User: The DUF3127 domain-containing protein from Caudoviricetes presents a site made mostly of strands, where exposed aromatic rings lie among charged and polar side chains. How can a helical minibinder cover the greasy patches while satisfying their polar neighbors?

The target: MELNVKIHSIGQTQNVSDKFSKREFVVETQEEYKQYLLLQVTKDKCGLLDSYKVGQEVKVSLNLRGRLWTNPEGVEKCFNTLECWKISNDSETSNLSSEPTSTQQATAPSGDDSGLPF

The starting binder: SLKERARRVIRKVEEKLAEGPDERLMLMLQNLFYNLDFVEEGVEEKEEDLRDLVEDAEEYVANQ

Predicted starting complex, target first:
């Protein structure tokens, strides 16, 4: 899932455990349904956020996951995780140059209206 | 298997949480579920992450 967002805040790297770290950051969606989303990056991707700053417009690629868990007291909880696995600087690219010129190519130019190929 | 090992440590974390609140255990639990779900779906990239989390959670629970 990809979104164009504005960075609202960037947290510090947090050690979940000795071998696993994460870094949270909050983004604002840019459509008329403005929402604030808590995103995270993990492990060696935590340093990528050092290249970005609050207020910057970016494109983020997300893994959106959720799971139900009933705690020992019988209360159901829902764990949501928004993992950001790719960030790109969208302020330059969203205007024009970001698009994939990777042409999906037309099929061969033996186009549709060529009724005279023979 | 790594998936079975993860399920066992998750149960131990749940048992510890029944004894009282622990923010570190809650954080580990959430990350264990997240990465285990990917590994169950065959996402190879998450296997190393899950293993690291499992090992750390096993050590944490053993030292409680």
């Amino acid at each position: 899932m990809e979104l164009n967002v504005k960075i609202h805040s960037i947290g510090q790297t947090q050690n979940v455990s000795d071998k696993f770290s994460k870094r949270e950051f909050v983004v604002e969606t840019q459509e008329e349904y403005k929402q604030y989303l808590l995103l995270q990056v993990t492990k060696d991707k935590c340093g990528l956020l050092d290249s970005y700053k609050v207020g910057q417009e970016v494109k983020v690629s997300l893994n959106l996951r959720g799971r139900l868990w009933t705690n020992p007291e019988g209360v159901e909880k829902c764990f949501n995780t928004l993992e950001c696995w790719k960030i790109s600087n969208d302020s330059e690219t969203s205007n024009l140059s970001s698009e994939p010129t990777s042409t999906q190519q037309a099929t061969a130019p033996s186009g549709d209206d060529s009724g005279l190929p023979f | 298997s790594l998936k079975e090992r993860a399920r066992r440590v998750i149960r131990k974390v749940e048992e510890k949480l029944a004894e009282g609140p622990d923010e570190r255990l809650m954080l580990m639990l959430q990350n264990l579920f997240y990465n285990l779900d990917f590994v169950e779906e065959g996402v190879e990239e998450k296997e190393e992450d899950l293993r690291d989390l499992v090992e750390d959670a096993e050590e944490y629970v053993a030292n409680q």

Advisor: It has to balance shape against the cost of stripping water from polar groups. Every structure and binding change discussed here is computed by a model, not measured. Each round makes swaps in the binder and compares the result with the current lead, the best design so far.

User: What does Leu29→Val do?

Advisor: Binder Leu29, in helix 2, rests against target Trp69 and Phe79. The swap is computed to be unfavorable, and no reliable bound arrangement emerges. Valine is shorter and less suited to helices, so it may fail to reach both rings.

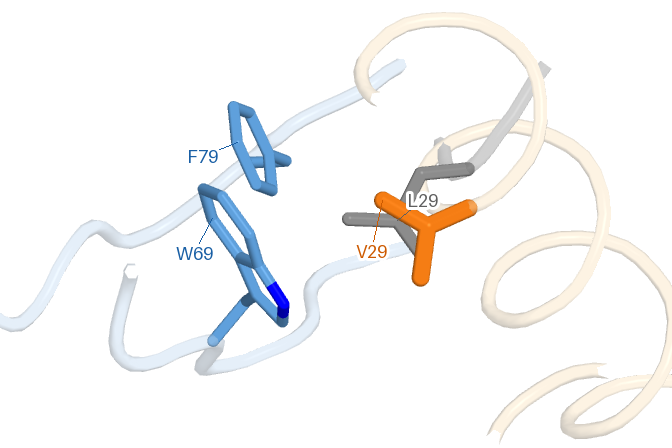
Leu29→Val beside target Trp69 and Phe79, with the old side chain gray, the new one orange and target residues blue. Throughout, dashed lines are the polar contacts of just the one model drawn; some don't hold up in repeat predictions, and the text doesn't count them.

User: How about Glu14→Met, Ala18→Ser and Tyr34→Asn together?

Advisor: Binder Glu14 hydrogen-bonds to target Trp69, and Ala18 touches target Pro72. Binder Tyr34 lies across target Arg65, Thr81 and Glu83, hydrogen-bonding to the last. This combination is computed to be unfavorable, with its placement uncertain. Losing the tyrosine's broad contact could matter, but the three effects cannot be separated.

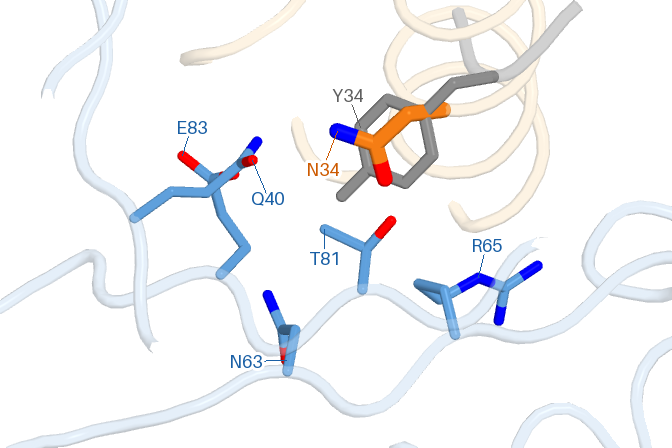
Tyr34→Asn with target Asn63, Arg65, Thr81 and Glu83.

User: And Leu17→Tyr?

Advisor: Binder Leu17, in helix 1, leans on target Trp69. Tyrosine there is computed to be unfavorable, so the starting design remains the current lead. The model cannot place the variant with confidence; perhaps a rigid ring fits poorly in the leucine's space.

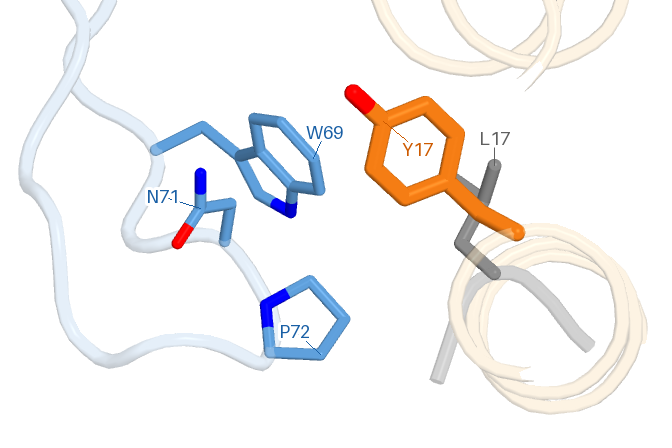
Leu17→Tyr near target Trp69, Asn71 and Pro72.

User: What happens with Phe38→Met?

Advisor: Binder Phe38, in helix 2, contacts target Asn63 and Arg65. The change is computed to be favorable and is carried forward. Methionine keeps both partners, while binder Asn31 gains contact with target Phe20. A flexible chain may settle against this polar patch more easily than a ring.

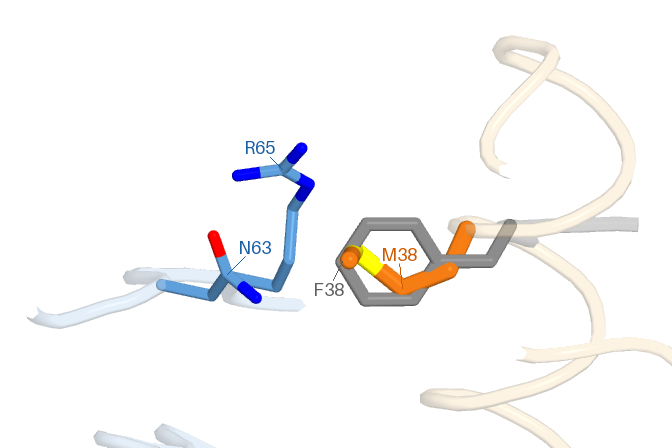
Phe38→Met against target Asn63 and Arg65.

User: What about Asn31→Tyr?

Advisor: Binder Asn31, in helix 2, touches target Val16 and Phe20. Computed to be favorable, this swap joins the current lead. Tyrosine keeps those contacts, reaches target Lys22 and Gln40, and hydrogen-bonds to Gln40. Target Asn63 also gains a bond from binder Tyr34 while losing touch with binder Met38. The new ring probably covers the hydrophobic patch while delivering its hydroxyl to the polar rim.

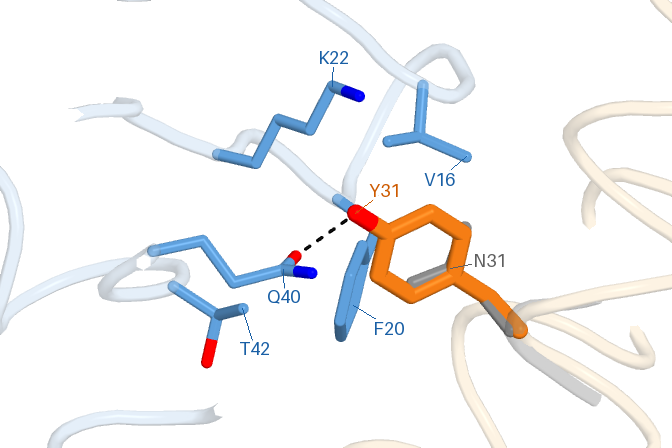
Asn31→Tyr among target Val16, Phe20, Lys22 and Gln40.

User: How does Lys46→Tyr fare?

Advisor: Binder Lys46, in helix 3, forms a salt bridge with target Glu83. Its replacement is computed to be strongly unfavorable and is dropped. Tyrosine hydrogen-bonds to that glutamate, but binder Gln30 loses its bond to the backbone of target Asn80, and binder Tyr34 its bond to target Asn63. With the present neighbors, giving up the positive charge seems costly.

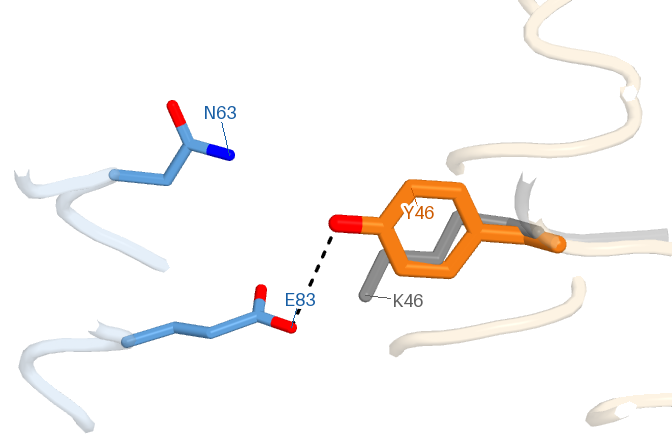
Lys46→Tyr with target Asn63 and Glu83.

User: What comes of Tyr31→Val?

Advisor: Binder Tyr31 spans target Val16, Phe20, Lys22 and Gln40. Valine is computed to be unfavorable, so tyrosine stays. Only the contacts with target Val16 and Phe20 survive, and binder Arg24, Met28 and Gln30 lose interactions too. This suggests the position benefits from reach and a polar tip as well as hydrophobicity.

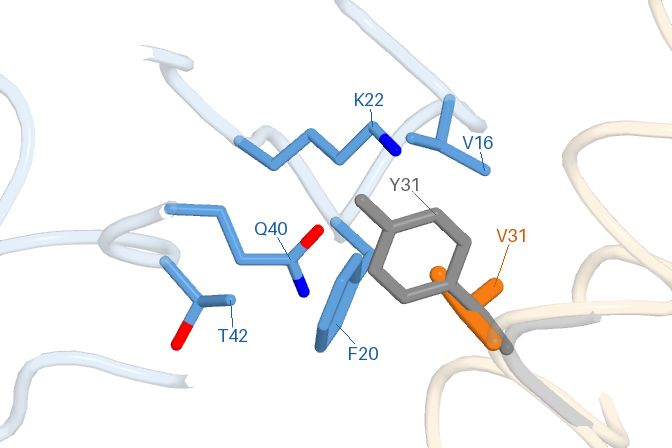
Tyr31→Val beside target Val16, Phe20, Lys22 and Gln40.

User: Suppose Gln30→Lys, Lys46→Tyr and Asp49→Asn come together?

Advisor: Binder Gln30 touches target Phe79 and bonds to the Asn80 backbone. Binder Lys46 pairs with target Glu83, while binder Asp49 touches target Phe20 and pairs with target Lys43. The set is computed to be roughly neutral, leaving the current lead unchanged.

On the binder, Lys30 keeps the glutamine's contacts, Asn49 gives up the salt bridge, and Tyr46 hydrogen-bonds to both target Asn63 and Glu83. One or both companion swaps apparently offset the penalty of Tyr46 alone.

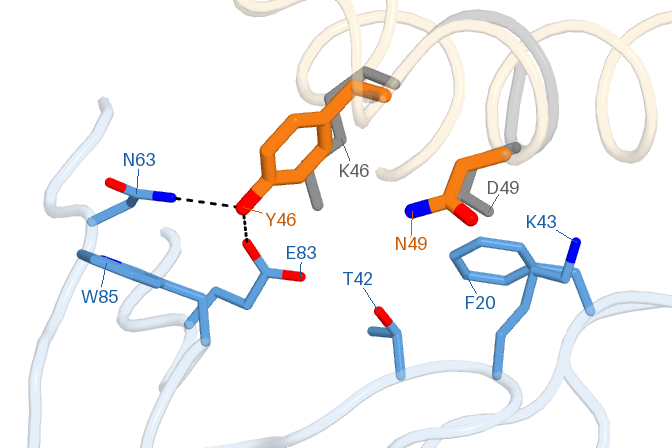
Asp49→Asn and Lys46→Tyr with target Phe20, Lys43, Asn63 and Glu83.

User: And Arg24→Lys?

Advisor: Binder Arg24, in helix 2, hydrogen-bonds to the backbone of target Val16. Computed binding is about the same after the swap, and arginine is retained. Lysine only grazes target Val16 and Ser17, so a long, positive side chain may matter more than that particular bond.

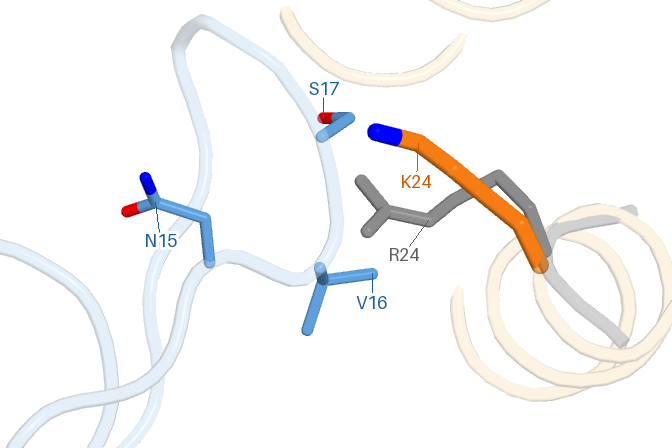
Arg24→Lys near target Asn15, Val16 and Ser17.

User: What is the effect of Leu17→Val?

Advisor: Binder Leu17 still sits against target Trp69. Shortening it is computed to be unfavorable. Valine touches target Pro72 instead, and although new polar contacts appear elsewhere, binder Leu27 and Met28 leave target Val16 and Ser17. Taken with the tyrosine result, this suggests that leucine's size and shape suit the tryptophan.

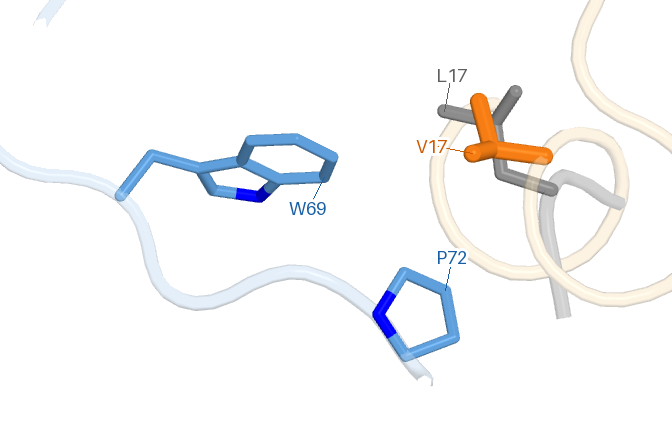
Leu17→Val beside target Trp69 and Pro72.

User: How about Gln30→Pro?

Advisor: Binder Gln30, in helix 2, contacts target Phe79 and bonds to the backbone of target Asn80. Proline is computed to be favorable and enters the current lead. It keeps the ring contact without the bond. Binder Tyr31 now hydrogen-bonds to target Lys22 and binder Met38 regains target Asn63, though some packing elsewhere is lost.

Proline usually strains a helix, and the contacts do not clearly explain the gain. A small adjustment in how the helix sits is one possibility.

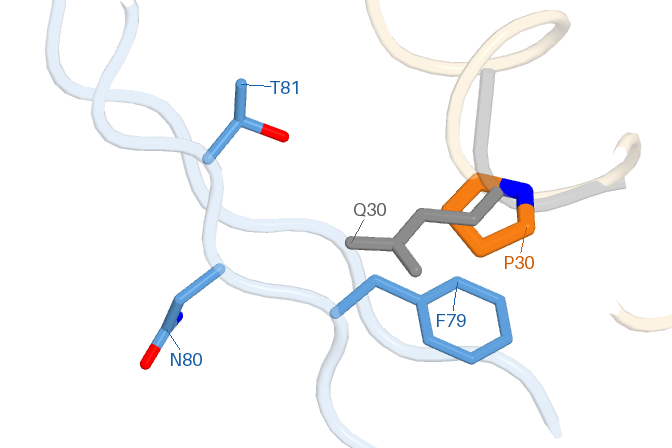
Gln30→Pro with target Phe79, Asn80 and Thr81.

User: What do Asp52→Gln, Leu53→Phe and Glu59→Tyr do together?

Advisor: In binder helix 3, Asp52 touches target Lys19 and pairs with target Lys43, Leu53 meets target Phe20, and Glu59 lies near the like-charged target Asp18. The round is computed to be strongly unfavorable, with no dependable binding geometry. A lost salt bridge or crowding at target Phe20 could be responsible, but neither is isolated.

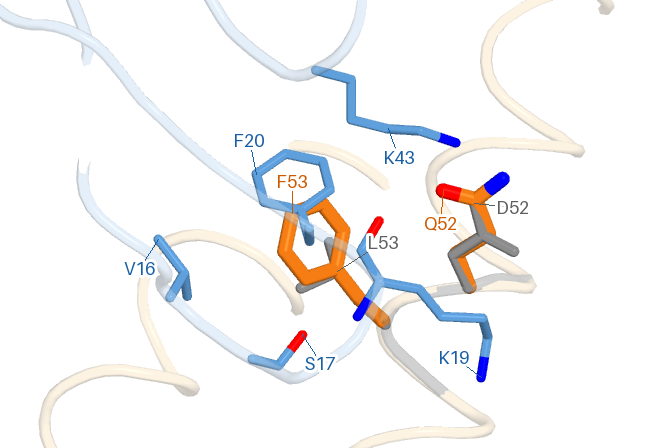
Leu53→Phe and Asp52→Gln, overlaid on the earlier design's pose, near target Lys19, Phe20 and Lys43.

User: And Arg24→Tyr, Met28→Ser and Tyr31→Trp?

Advisor: In the current lead, Arg24 brushes target Val16 and Ser17, Met28 rests on target Ser17, and Tyr31 covers target Val16 and Phe20 while bonding to Lys22 and Gln40. Together the swaps are computed to be highly unfavorable, and the complex cannot be modelled confidently. All three face the same region, so the loss of the Tyr31 hydroxyl is only one candidate cause.

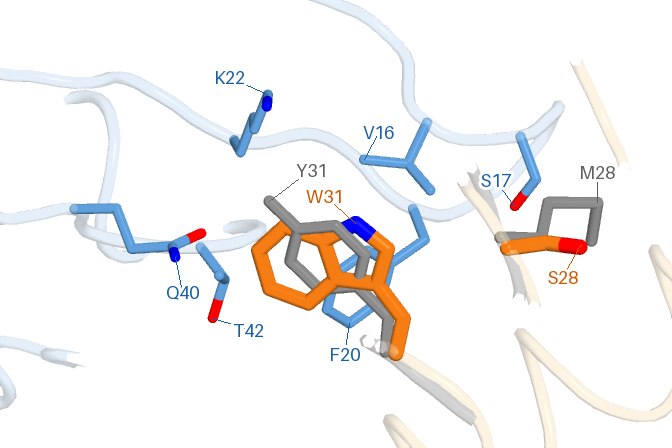
Tyr31→Trp and Met28→Ser, superimposed on the earlier design's pose, with target Val16, Ser17, Phe20, Lys22 and Gln40.

User: What about Pro30→Gln, Tyr31→Gln and Met38→Leu?

Advisor: Binder Pro30 touches target Phe79, Tyr31 has the partners just described, and Met38 meets target Asn63 and Arg65. The computed effect is unfavorable, so none is kept. Binder Gln30 bonds to target Asn80 and Thr81, but Gln31 retains only target Phe20 and Gln40, and Leu38 only target Arg65. The added hydrogen bonds apparently fail to repay what is lost, though no single swap can be blamed.

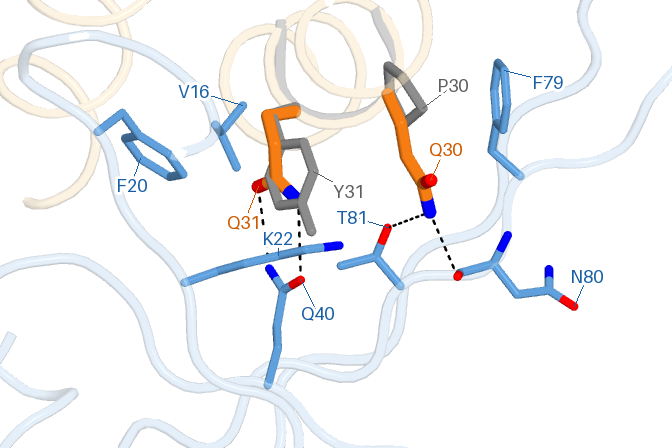
Tyr31→Gln and Pro30→Gln among target Phe20, Gln40, Phe79, Asn80 and Thr81.

User: How do Val43→Lys, Lys46→Tyr and Asp49→Asn fare?

Advisor: Binder Val43, in a loop, has no consistent target partner, and binder Lys46 pairs with target Glu83. Binder Asp49 touches target Phe20 and pairs with target Lys43, but also sits near the negative Glu83. This trio is computed to be favorable, and all three are carried forward.

Binder Tyr46 lies against target Glu83 and hydrogen-bonds to it and to Asn63, while binder Asn49 keeps target Phe20. Neutralizing position 49 plausibly removes a repulsion that binder Lys46 had been offsetting. The binder's new Lys43 is near the like-charged target Arg65, and its contribution is unclear.

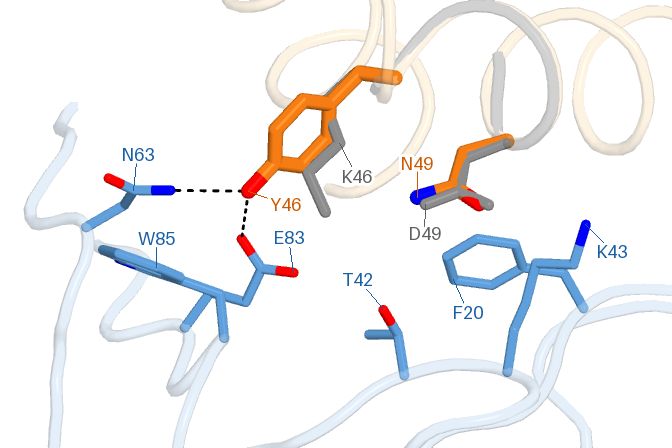
Asp49→Asn and Lys46→Tyr beside target Phe20, Lys43, Asn63, Glu83 and Trp85.

User: What follows from Ala18→Asp, Tyr46→Gln and Glu59→Asn?

Advisor: Binder Ala18 touches target Pro72, Tyr46 bridges target Asn63 and Glu83, and Glu59 is near target Asp18. The result is computed to be strongly unfavorable. The binder's new Asp18 hardly reaches the proline, and its Gln46 and Asn59 make no lasting contact. Losing the tyrosine's two bonds is a likely contributor, although the other swaps may share the cost.

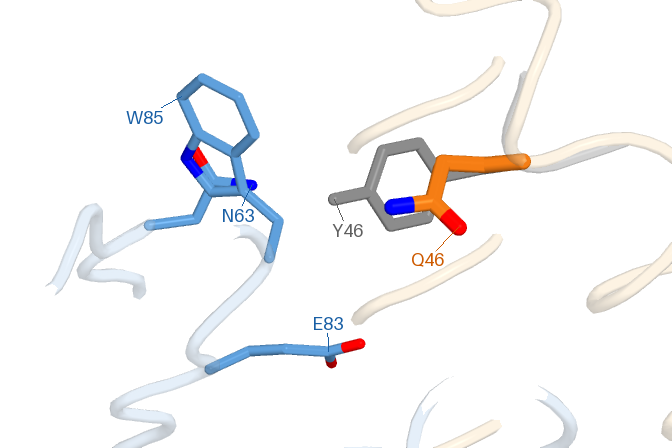
Tyr46→Gln with target Asn63, Glu83 and Trp85.

User: What does Arg24→Gly do?

Advisor: Binder Arg24 now hydrogen-bonds to the backbone of target Asn15 and Val16. Glycine is computed to be very unfavorable, leaving no trustworthy bound structure. Since lysine is tolerated in an earlier lead, the cause may be the removal of a long, positive side chain, or glycine's tendency to loosen a helix.

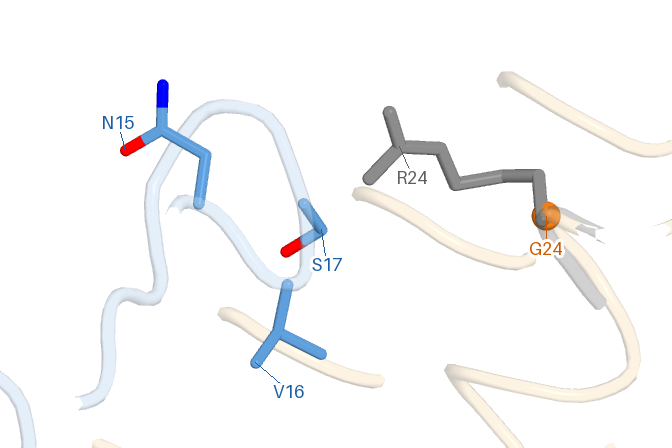
Arg24→Gly, placed on the earlier design's pose, near target Asn15, Val16 and Ser17.

User: And Asn49→Asp?

Advisor: Binder Asn49 rests against target Phe20. Restoring the acid is computed to be unfavorable, so asparagine stays. Aspartate regains the salt bridge with target Lys43, while binder Met38 loses target Asn63. This isolates a predicted benefit of Asn49 alongside binder Tyr46. Repulsion from target Glu83, or the cost of burying a charge, may outweigh the salt bridge.

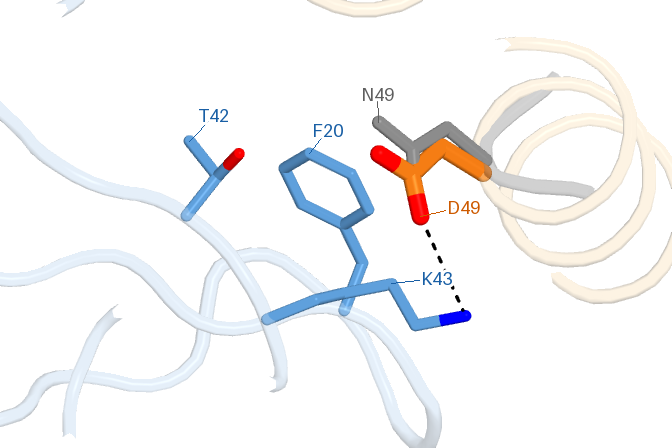
Asn49→Asp beside target Phe20, Thr42 and Lys43.

User: How about Leu17→Glu, Met26→Phe and Glu59→Asn?

Advisor: Binder Leu17 and Met26 both press on target Trp69, and binder Glu59 remains near target Asp18. These swaps are computed to be strongly unfavorable and are not kept. No convincing docked arrangement results. A charge and a rigid ring may disrupt the packing around the tryptophan, but their separate effects are unknown.

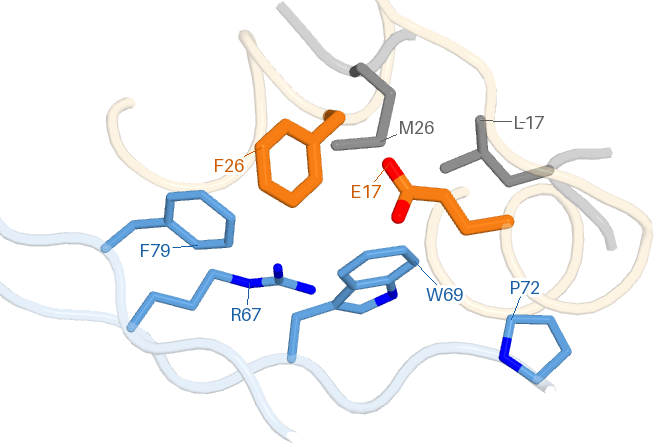
Met26→Phe and Leu17→Glu with target Arg67, Trp69, Pro72 and Phe79.

User: Which design comes out best, and what does this target want?

Advisor: The best carries Gln30→Pro, Asn31→Tyr, Phe38→Met, Val43→Lys, Lys46→Tyr and Asp49→Asn. Its binding is computed to be far more favorable than that of the starting design, and its interface is predicted with confidence.

Its sequence: SLKERARRVIRKVEEKLAEGPDERLMLMLPYLFYNLDMVEEGKEEYEENLRDLVEDAEEYVANQ

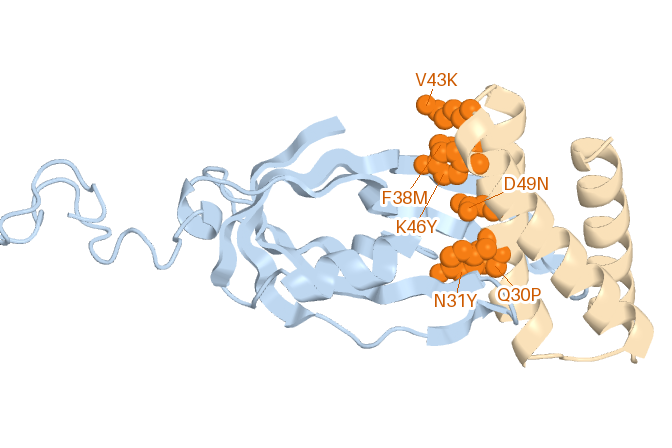
The whole final complex, with the target pale blue, the binder pale orange and side chains that differ from the start as orange spheres.

The predictions favor close hydrophobic cover of target Trp69 and Phe79, supplied by binder Leu17, Met26, Leu29, Pro30 and Phe33. Where the surface turns polar, they favor tyrosines that both pack and hydrogen-bond. Binder Tyr31 reaches across target Val16 and Phe20 to Lys22 and Gln40, while binder Tyr34 and Tyr46 share target Asn63 and Glu83. Flexible methionine is preferred to phenylalanine at binder position 38, and Tyr46 is favored only in a combination that includes neutral Asn49.

Around this core, the modelled interface keeps a long, positive side chain at binder position 24. It also pairs binder Asp37 and Glu41 with target Arg67 and Arg65, binder Asp52 with target Lys43, and binder Glu55 and Asp56 with target Lys19, though none of these acids is tested alone.

In the binder, the predictions argue against valine at 17, 29 or 31, tyrosine at 17, glycine at 24, and aspartate at 49 beside Tyr46. They favor judging each salt bridge or hydrogen bond together with its neighbors.